# Side-chain recognition of a cyanovirin-N domain protein by an antibody Fv

The surface covered by this antibody Fv is a patch of short helices and connecting loops on a cyanovirin-N domain-containing protein from Desulfovibrionaceae. The structures and binding effects described here are all computed, and none is an experimental finding.

Target sequence: MYKIILTTILTLLMSAHTGLCENLCDQIYNSDLYHLCSDEPELIKNGDLRNLGMGQCNLIENENIYYYCKGDNGQIIDRNWRALADGNCHLISGDQGLYYYCKKKINKKPR

Starting Fv: VH: EVQLQESGPSLVKPSQTLSLTCSVTGDSVTSGLWNWIRKFPGNKLEYMGYIDDSGNAAYNPSLESRISITRDTSKNQYYLQLNSVTTEDTATYFCARFYEDPADEYWGQGTTLTVSS VL: QAVVTQESALTTSPGETVTLTCRSSTGAITEDHIVNWVQEKPDHLFTGLIGGKNNRVPGVPARFSGSLIGDKAALTITGAQTEDEAIYFCALIYKLQFVFGGGTKLTVL

Predicted complex (target, then binder):
């Protein structure tokens, strides 16, 4: 009995934190990045971003997105994609979608 | 400096399709977020939808069955199409550009549309 | 289905500081939210004031500033002027849509 109640309370607390993190995607107004952030890759229209969301790294044509997908951060030249890969979200500029995607990813760590 | 100007008919009959053009100068329609907003008699604003820098559109769910937003990058214009209009679509229609970093927001002067027989 | 709530009307005097607020039905507005403030003057003249993370749009007078107060977004006019008499809208982003508030009519007497 108490184990079920404790599990329910823990689930509610984690849902509150996860809900706070998931609200970050709601701020994205680029539709492909919104769907990437929301884990809806089937709704992404851009081929490289869809392949990133699907984990199909070898189908990605843009080199920065490809190396991000493979986890080869040292090969990423684009400043914003490099910042995303390093978890340095505050260094992302000129791309609010990527900024919020980055913030979402680092806030999921305590799961 | 970004400037936007709406153009299109001022009167449309019920059941017809409204088509509006936003002409943009000072930046490319491939840069930023390009929006349609309307203001009803009674001063209520309704966000209608946008076309983003990748050419993908998203719409207010209340309009999704009737709305289309497209662009022509060679003319630096973007468009609103609203099908099956009724008198409740009578409003002033605005195009607007929103950009978040750095913060930019530019509005057209609006074009008034009346839906009447 | 987000609802954005603003004061319907406020009155101030030239030289006074006035603060307009913006509340979301979806929860507290935090530093991670994008809040847009726009001014409407007669004959449908819309001028963007604040965007992004409370940043002034270039060319907007320094008397306009955006901030957070508790769980609401705020627009503050420090030293209001008679030409600031207008309707002020806030807008929030929610699931690929901007959601406008009902607008605050500011009277400067």
């Amino acid at each position: 009995m108490y184990k079920i109640i404790l599990t329910t309370i823990l689930t509610l607390l984690m849902s509150a934190h996860t809900g706070l993190c998931e609200n970050l995607c709601d701020q994205i107004y680029n539709s492909d990045l919104y769907h990437l952030c929301s884990d809806e890759p089937e709704l992404i229209k851009n081929g490289d971003l869809r392949n990133l969301g699907m984990g199909q790294c070898n189908l990605i044509e843009n080199e920065n997105i490809y190396y991000y997908c493979k986890g080869d951060n040292g090969q990423i030249i684009d400043r914003n994609w490099r910042a995303l890969a390093d978890g340095n979200c505050h260094l992302i500029s000129g791309d609010q979608g990527l900024y919020y995607y980055c913030k979402k990813k680092i806030n999921k760590k305590p799961r | 400096e970004v400037q936007l100007q709406e153009s299109g008919p001022s009167l449309v009959k019920p059941s017809q399709t409204l088509s509006l053009t936003c002409s943009v100068t000072g930046d490319s329609v491939t840069s930023g977020l390009w929006n349609w907003i309307r203001k009803f008699p009674g001063n209520k604003l309704e966000y209608m939808g946008y076309i983003d820098d990748s050419g993908n559109a998203a719409y207010n769910p209340s309009l999704e069955s009737r709305i289309s937003i497209t662009r022509d990058t060679s003319k630096n214009q973007y468009y609103l199409q609203l099908n099956s209009v009724t008198t409740e679509d009578t409003a002033t229609y605005f195009c607007a550009r929103f950009y978040e970093d750095p913060a930019d927001e530019y509005w057209g002067q609006g074009t008034t549309l009346t839906v009447s027989s | 289905q987000a609802v954005v709530t603003q004061e319907s009307a406020l009155t101030t005097s030239p030289g006074e500081t006035v603060t307009l607020t913006c509340r979301s039905s979806t929860g507290a507005i935090t530093e991670d939210h994008i809040v847009n403030w726009v001014q409407e003057k007669p004959d449908h003249l819309f001028t963007g004031l604040i965007g992004g993370k409370n940043n002034r749009v270039p060319g907007v007078p320094a008397r306009f500033s955006g901030s957070l107060i508790g769980d609401k977004a705020a627009l503050t006019i420090t030293g209001a002027q008679t030409e600031d008499e207008a309707i002020y809208f806030c807008a929030l982003i929610y699931k690929l849509q901007f959601v406008f508030g009902g607008g605050t009519k500011l009277t400067v007497l």

Binder residues carry the prefix H: (heavy chain) or L: (light chain), target residues carry none, and numbering is sequential along each chain. Each variant is built on the baseline, the best design up to that point.

## 1. H:N56K, L:K53Q and L:I93Y

H:Asn56 hydrogen-bonds to Asp32, L:Lys53 bonds to and packs against Tyr99, and L:Ile93 meets Gln27 through packing and a backbone hydrogen bond. Together, the substitutions yield a looser predicted binder. H:Lys56 forms a salt bridge with Asp32, and L:Tyr93 spans Gln27 to Tyr29, but L:Gln53 finds no stable partner. Losing Tyr99 may outweigh the gains, although the three effects cannot be separated.

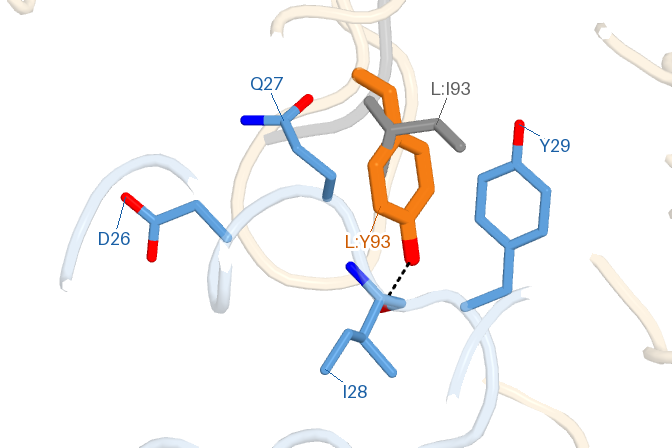
L:I93Y beside target residues Asp26 to Tyr29, with the old side chain gray, the new one orange and the target blue. These views use one predicted model apiece and draw its polar contacts as dashes; the description keeps to bonds found in a majority of the models.

## 2. L:I34L

L:Ile34, in CDR-L1, packs against Tyr100 and hydrogen-bonds to Gln27 through its backbone. The variant is predicted to perform on par with the baseline, which is retained. Leucine keeps both contacts, suggesting that either branching pattern fits.

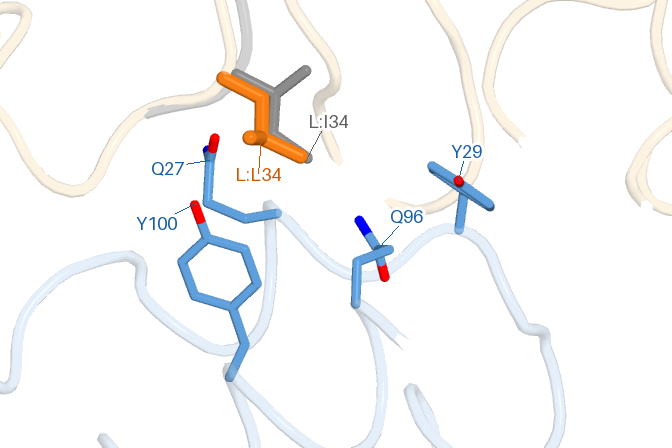
L:I34L among Gln27, Tyr29, Gln96 and Tyr100.

## 3. L:D32A

L:Asp32 rests on Leu24, forms a salt bridge with Lys103 and makes a backbone hydrogen bond to Tyr100. Judged against the baseline, the variant's modelled hold is looser. Only the backbone bond survives, and L:Lys53 also loses its bond to Tyr99. Alanine is probably too small and nonpolar to replace the side-chain contacts.

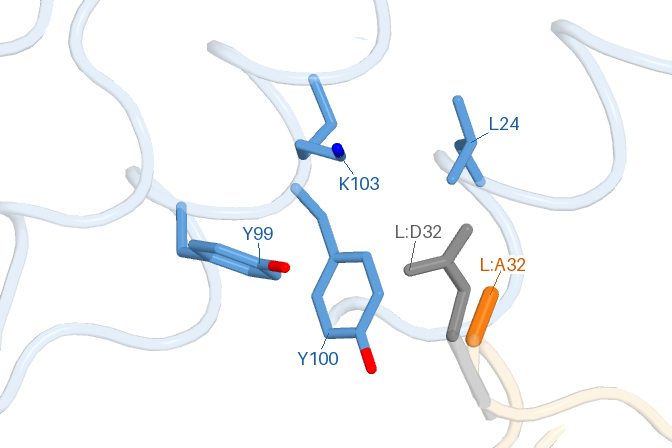
L:D32A with Leu24, Tyr100 and Lys103.

## 4. H:S54L

H:Ser54, in CDR-H2, only grazes Asn30. The variant's predicted affinity sinks below the baseline. Leucine merely brushes Asp32, so the contacts offer little explanation.

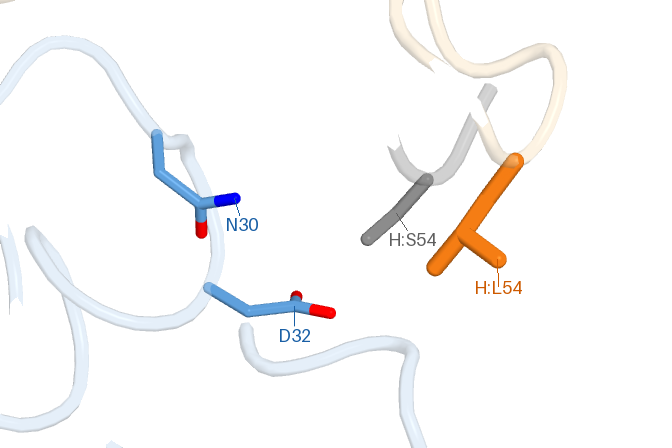
H:S54L near Asn30 and Asp32.

## 5. L:K95D

L:Lys95, in CDR-L3, packs against Asp26, and their backbones share a hydrogen bond. The computed effect on target engagement is a large reduction. The variant cannot be placed reliably on the target, plausibly because the charge reversal sets one carboxylate against another.

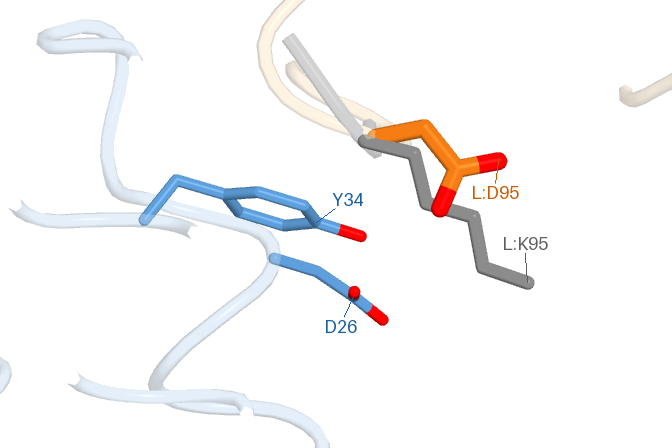
L:K95D laid onto the earlier design's pose, beside Asp26 and Tyr34.

## 6. L:D32N

This substitution neutralizes L:Asp32, the partner of Leu24, Tyr100 and Lys103. Should the binder carry it, affinity is expected to hold steady, and the baseline stands. Asparagine gives up the salt bridge, keeps the other two contacts and hydrogen-bonds to Glu22, as L:Thr30 now does. Taken with the alanine variant, this suggests that size and polarity matter more here than charge.

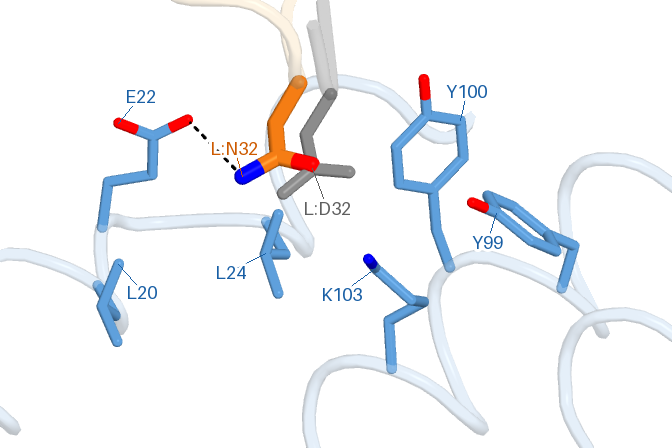
L:D32N with Glu22, Leu24, Tyr100 and Lys103.

## 7. H:D52E, L:I34L and L:I93W

H:Asp52 bonds to the Ser31 backbone, L:Ile34 touches Gln27 and Tyr100, and L:Ile93 lies against Gln27. The combination yields a tighter predicted binder and becomes the baseline.

L:Trp93 covers Gln27, Ile28 and Tyr29 and hydrogen-bonds to the Ile28 backbone. L:Leu34 now packs on Tyr29, H:Glu52 only skims Asn30 and Ser31, and L:Lys53 trades Tyr99 for a bond to Tyr100. The broad indole ring is a plausible contributor, but it is never tested alone, and tyrosine makes similar contacts in the looser first variant.

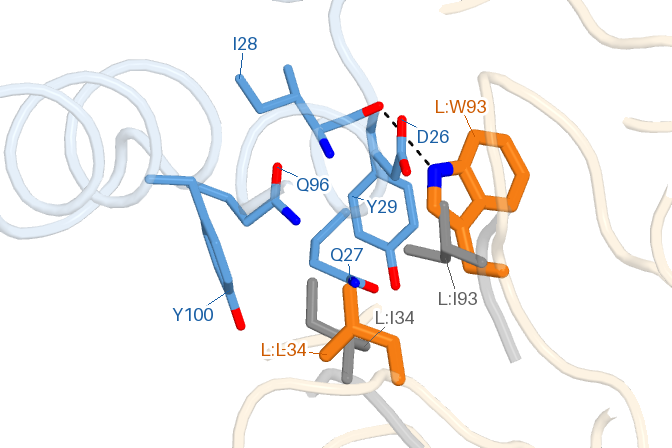
L:I93W and L:I34L with Gln27, Ile28, Tyr29 and Tyr100.

## 8. H:Y50S, L:Y94D and L:L96F

H:Tyr50 bonds to the Tyr29 backbone, L:Tyr94 packs on Asp26, and L:Leu96 sits against Ser31 and Tyr34. The variant is predicted to perform far worse than the baseline. Serine loses touch with the target, aspartate brings like charge close to Asp26, and phenylalanine keeps the leucine's partners within a shifted pose. Lost reach, repulsion and added bulk could each contribute.

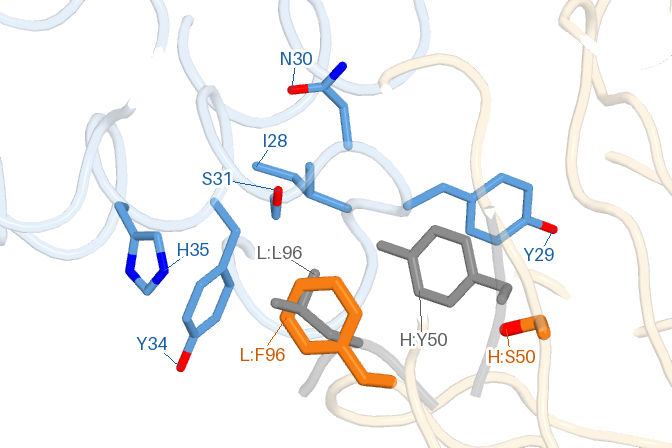
L:L96F and H:Y50S around Tyr29, Ser31 and Tyr34.

## 9. L:H33N

L:His33 packs against Gln27. Relative to the baseline, the variant's modelled hold is much looser. Asparagine makes no lasting contact, and neighboring L:Asp32 loses Leu24, Tyr100 and Lys103. The histidine ring may therefore help position this stretch of CDR-L1.

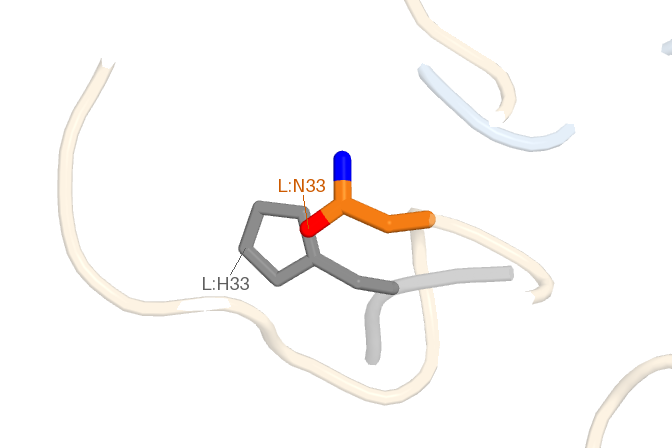
L:H33N with the old binder laid onto the new pose, where no target residue is close enough to be drawn.

## 10. H:L33I, L:W93L and L:K95N

H:Leu33 packs on Tyr29, L:Trp93 spans Gln27 to Tyr29, and L:Lys95 engages Asp26. Predicted affinity falls far below the baseline. No dependable pose emerges. Removing both the aromatic surface and the positive charge from CDR-L3 could account for this, but no single substitution can be blamed.

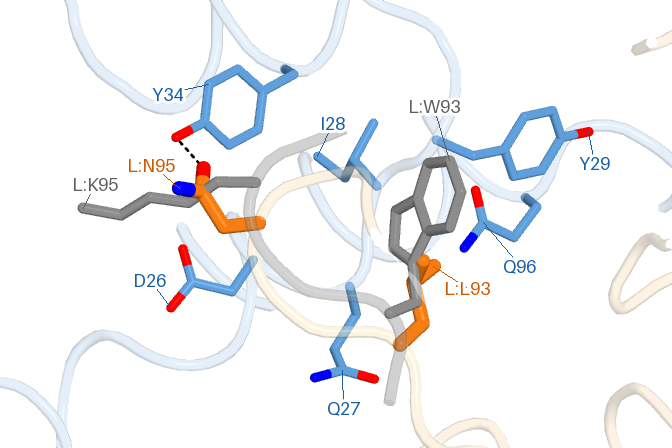
L:W93L and L:K95N with target residues Asp26 to Tyr29 and Tyr34.

## 11. H:N56E

H:Asn56 hydrogen-bonds to Asp32. With this substitution, computed engagement is reduced. Glutamate gains a salt bridge with Lys45 but lies close to the like-charged Asp32, and L:Trp93 loses its packing on Ile28. A neutral amide seems better suited to a site flanked by opposite charges.

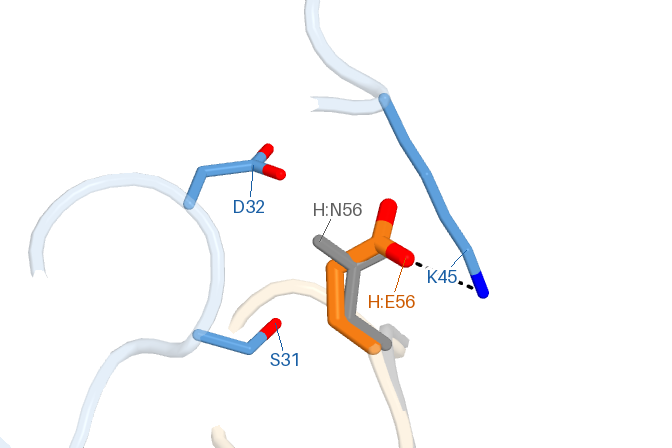
H:N56E with Ser31, Asp32 and Lys45.

## 12. L:L96F

L:Leu96, which packs on Ser31 and Tyr34, is now the only residue changed. If the binder carries phenylalanine here, its affinity is expected to fall sharply. The ring retains only Tyr34, the pose shifts, and contacts from H:Asn56 to Asp32, L:His33 to Gln27 and L:Lys53 to Tyr100 disappear. It appears too bulky for the site, which may also explain much of the result for variant 8.

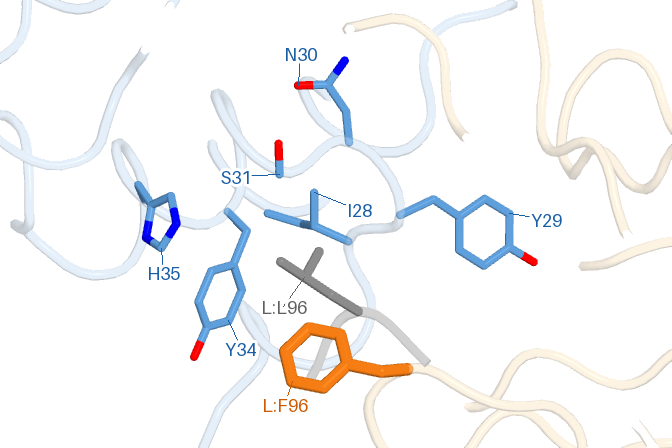
L:L96F with Tyr29, Ser31, Tyr34 and His35.

## 13. H:E100Q, L:Y94Q and L:L96F

H:Glu100, in CDR-H3, packs on Tyr29, L:Tyr94 on Asp26, and L:Leu96 on Ser31 and Tyr34. These substitutions yield a far looser predicted binder. The pose moves again, leaving H:Gln100 against Gln96, L:Gln94 without a steady partner and L:Phe96 on Tyr34. Since phenylalanine alone causes a large predicted loss, little can be inferred about either glutamine.

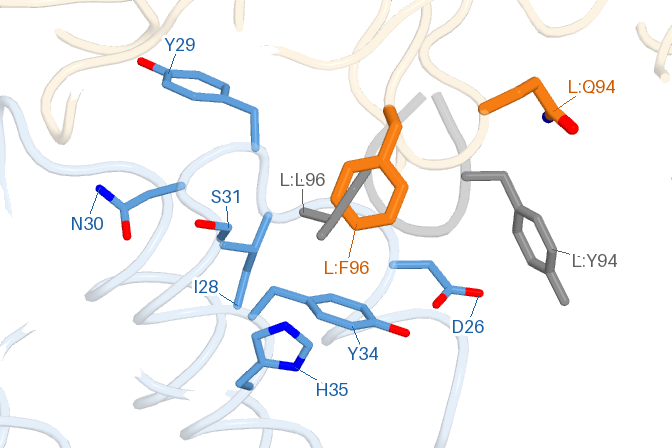
L:L96F and L:Y94Q with Asp26, Ser31 and Tyr34.

## 14. L:L96G

This substitution removes the L:Leu96 side chain from Ser31 and Tyr34. The variant is predicted to perform much worse than the baseline. Glycine makes only a glancing contact with Asp26, and although CDR-H2 gains contacts with Ser31 and Lys45, it loses its bonds to Tyr29 and Asp32. With both larger and smaller residues disfavored, the site seems to need a leucine-sized filling.

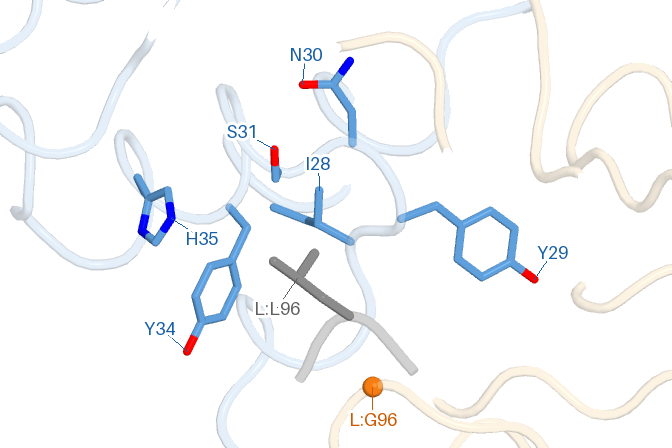
L:L96G with Tyr29, Ser31, Tyr34 and His35.

## 15. L:K95R

L:Lys95 holds Asp26 through packing and a bond between backbones. Compared with the baseline, the variant's modelled hold is firmer, and it becomes the new baseline. Arginine preserves both contacts, adds a salt bridge with Asp26 and packs on Tyr34. Its flat guanidinium group likely suits both carboxylate and aromatic ring, consistent with the opposite result for aspartate.

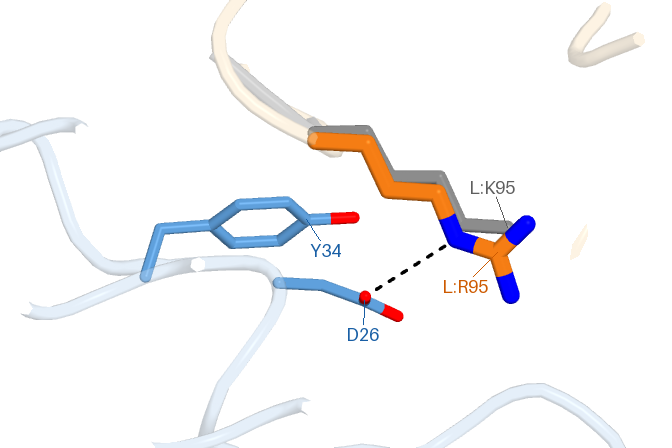
L:K95R beside Asp26 and Tyr34.

## 16. L:Y94R

L:Tyr94 packs against Asp26. The variant's predicted affinity rises above the baseline, and the substitution is kept. Arginine maintains the packing and forms another salt bridge with Asp26. Charge complementarity is the likely reason, and neither aspartate nor glutamine can offer it.

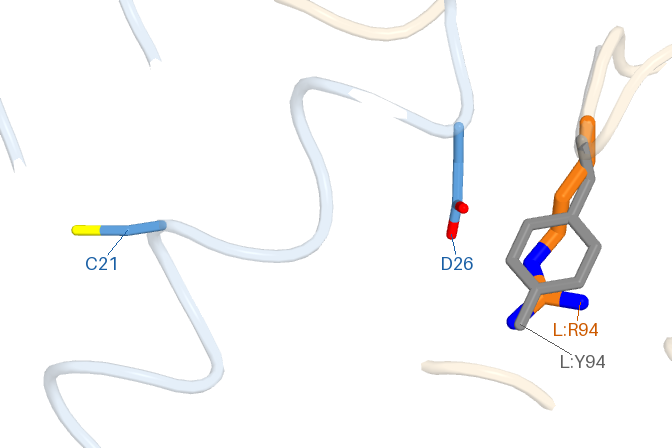
L:Y94R with Cys21 and Asp26.

## The resulting design

The best design overall carries H:D52E, L:I34L, L:I93W, L:Y94R and L:K95R. Its interface is modelled with confidence, and it is predicted to bind far better than the starting Fv.

Final Fv: VH: EVQLQESGPSLVKPSQTLSLTCSVTGDSVTSGLWNWIRKFPGNKLEYMGYIEDSGNAAYNPSLESRISITRDTSKNQYYLQLNSVTTEDTATYFCARFYEDPADEYWGQGTTLTVSS VL: QAVVTQESALTTSPGETVTLTCRSSTGAITEDHLVNWVQEKPDHLFTGLIGGKNNRVPGVPARFSGSLIGDKAALTITGAQTEDEAIYFCALWRRLQFVFGGGTKLTVL

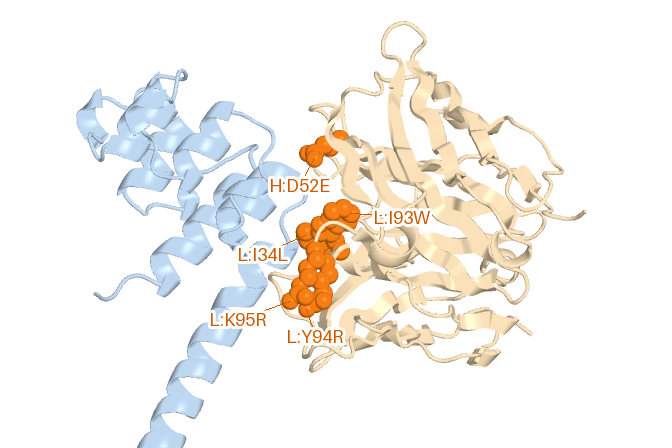
The whole final complex, with the target pale blue, the binder pale orange and side chains that differ from the start as orange spheres.

## What the target asks of a binder

The predictions favor a binder centered on the stretch from Asp26 to Tyr34. The clearest gains come from arginines at L:94 and L:95, both paired with Asp26. Tyr29 is surrounded by L:Trp93, L:Leu34, H:Leu33 and H:Glu100, while H:Tyr50 bonds to its backbone and H:Glu52 to Asn30 and Ser31. These contacts belong to the favored design, although their individual contributions remain unresolved.

The models also prefer a medium aliphatic side chain at L:96, a neutral amide at H:56 facing Asp32, aspartate or asparagine at L:32, and histidine over asparagine at L:33. They disfavor acidic residues near Asp26 or Asp32, phenylalanine or glycine at L:96, alanine at L:32 and leucine at H:54.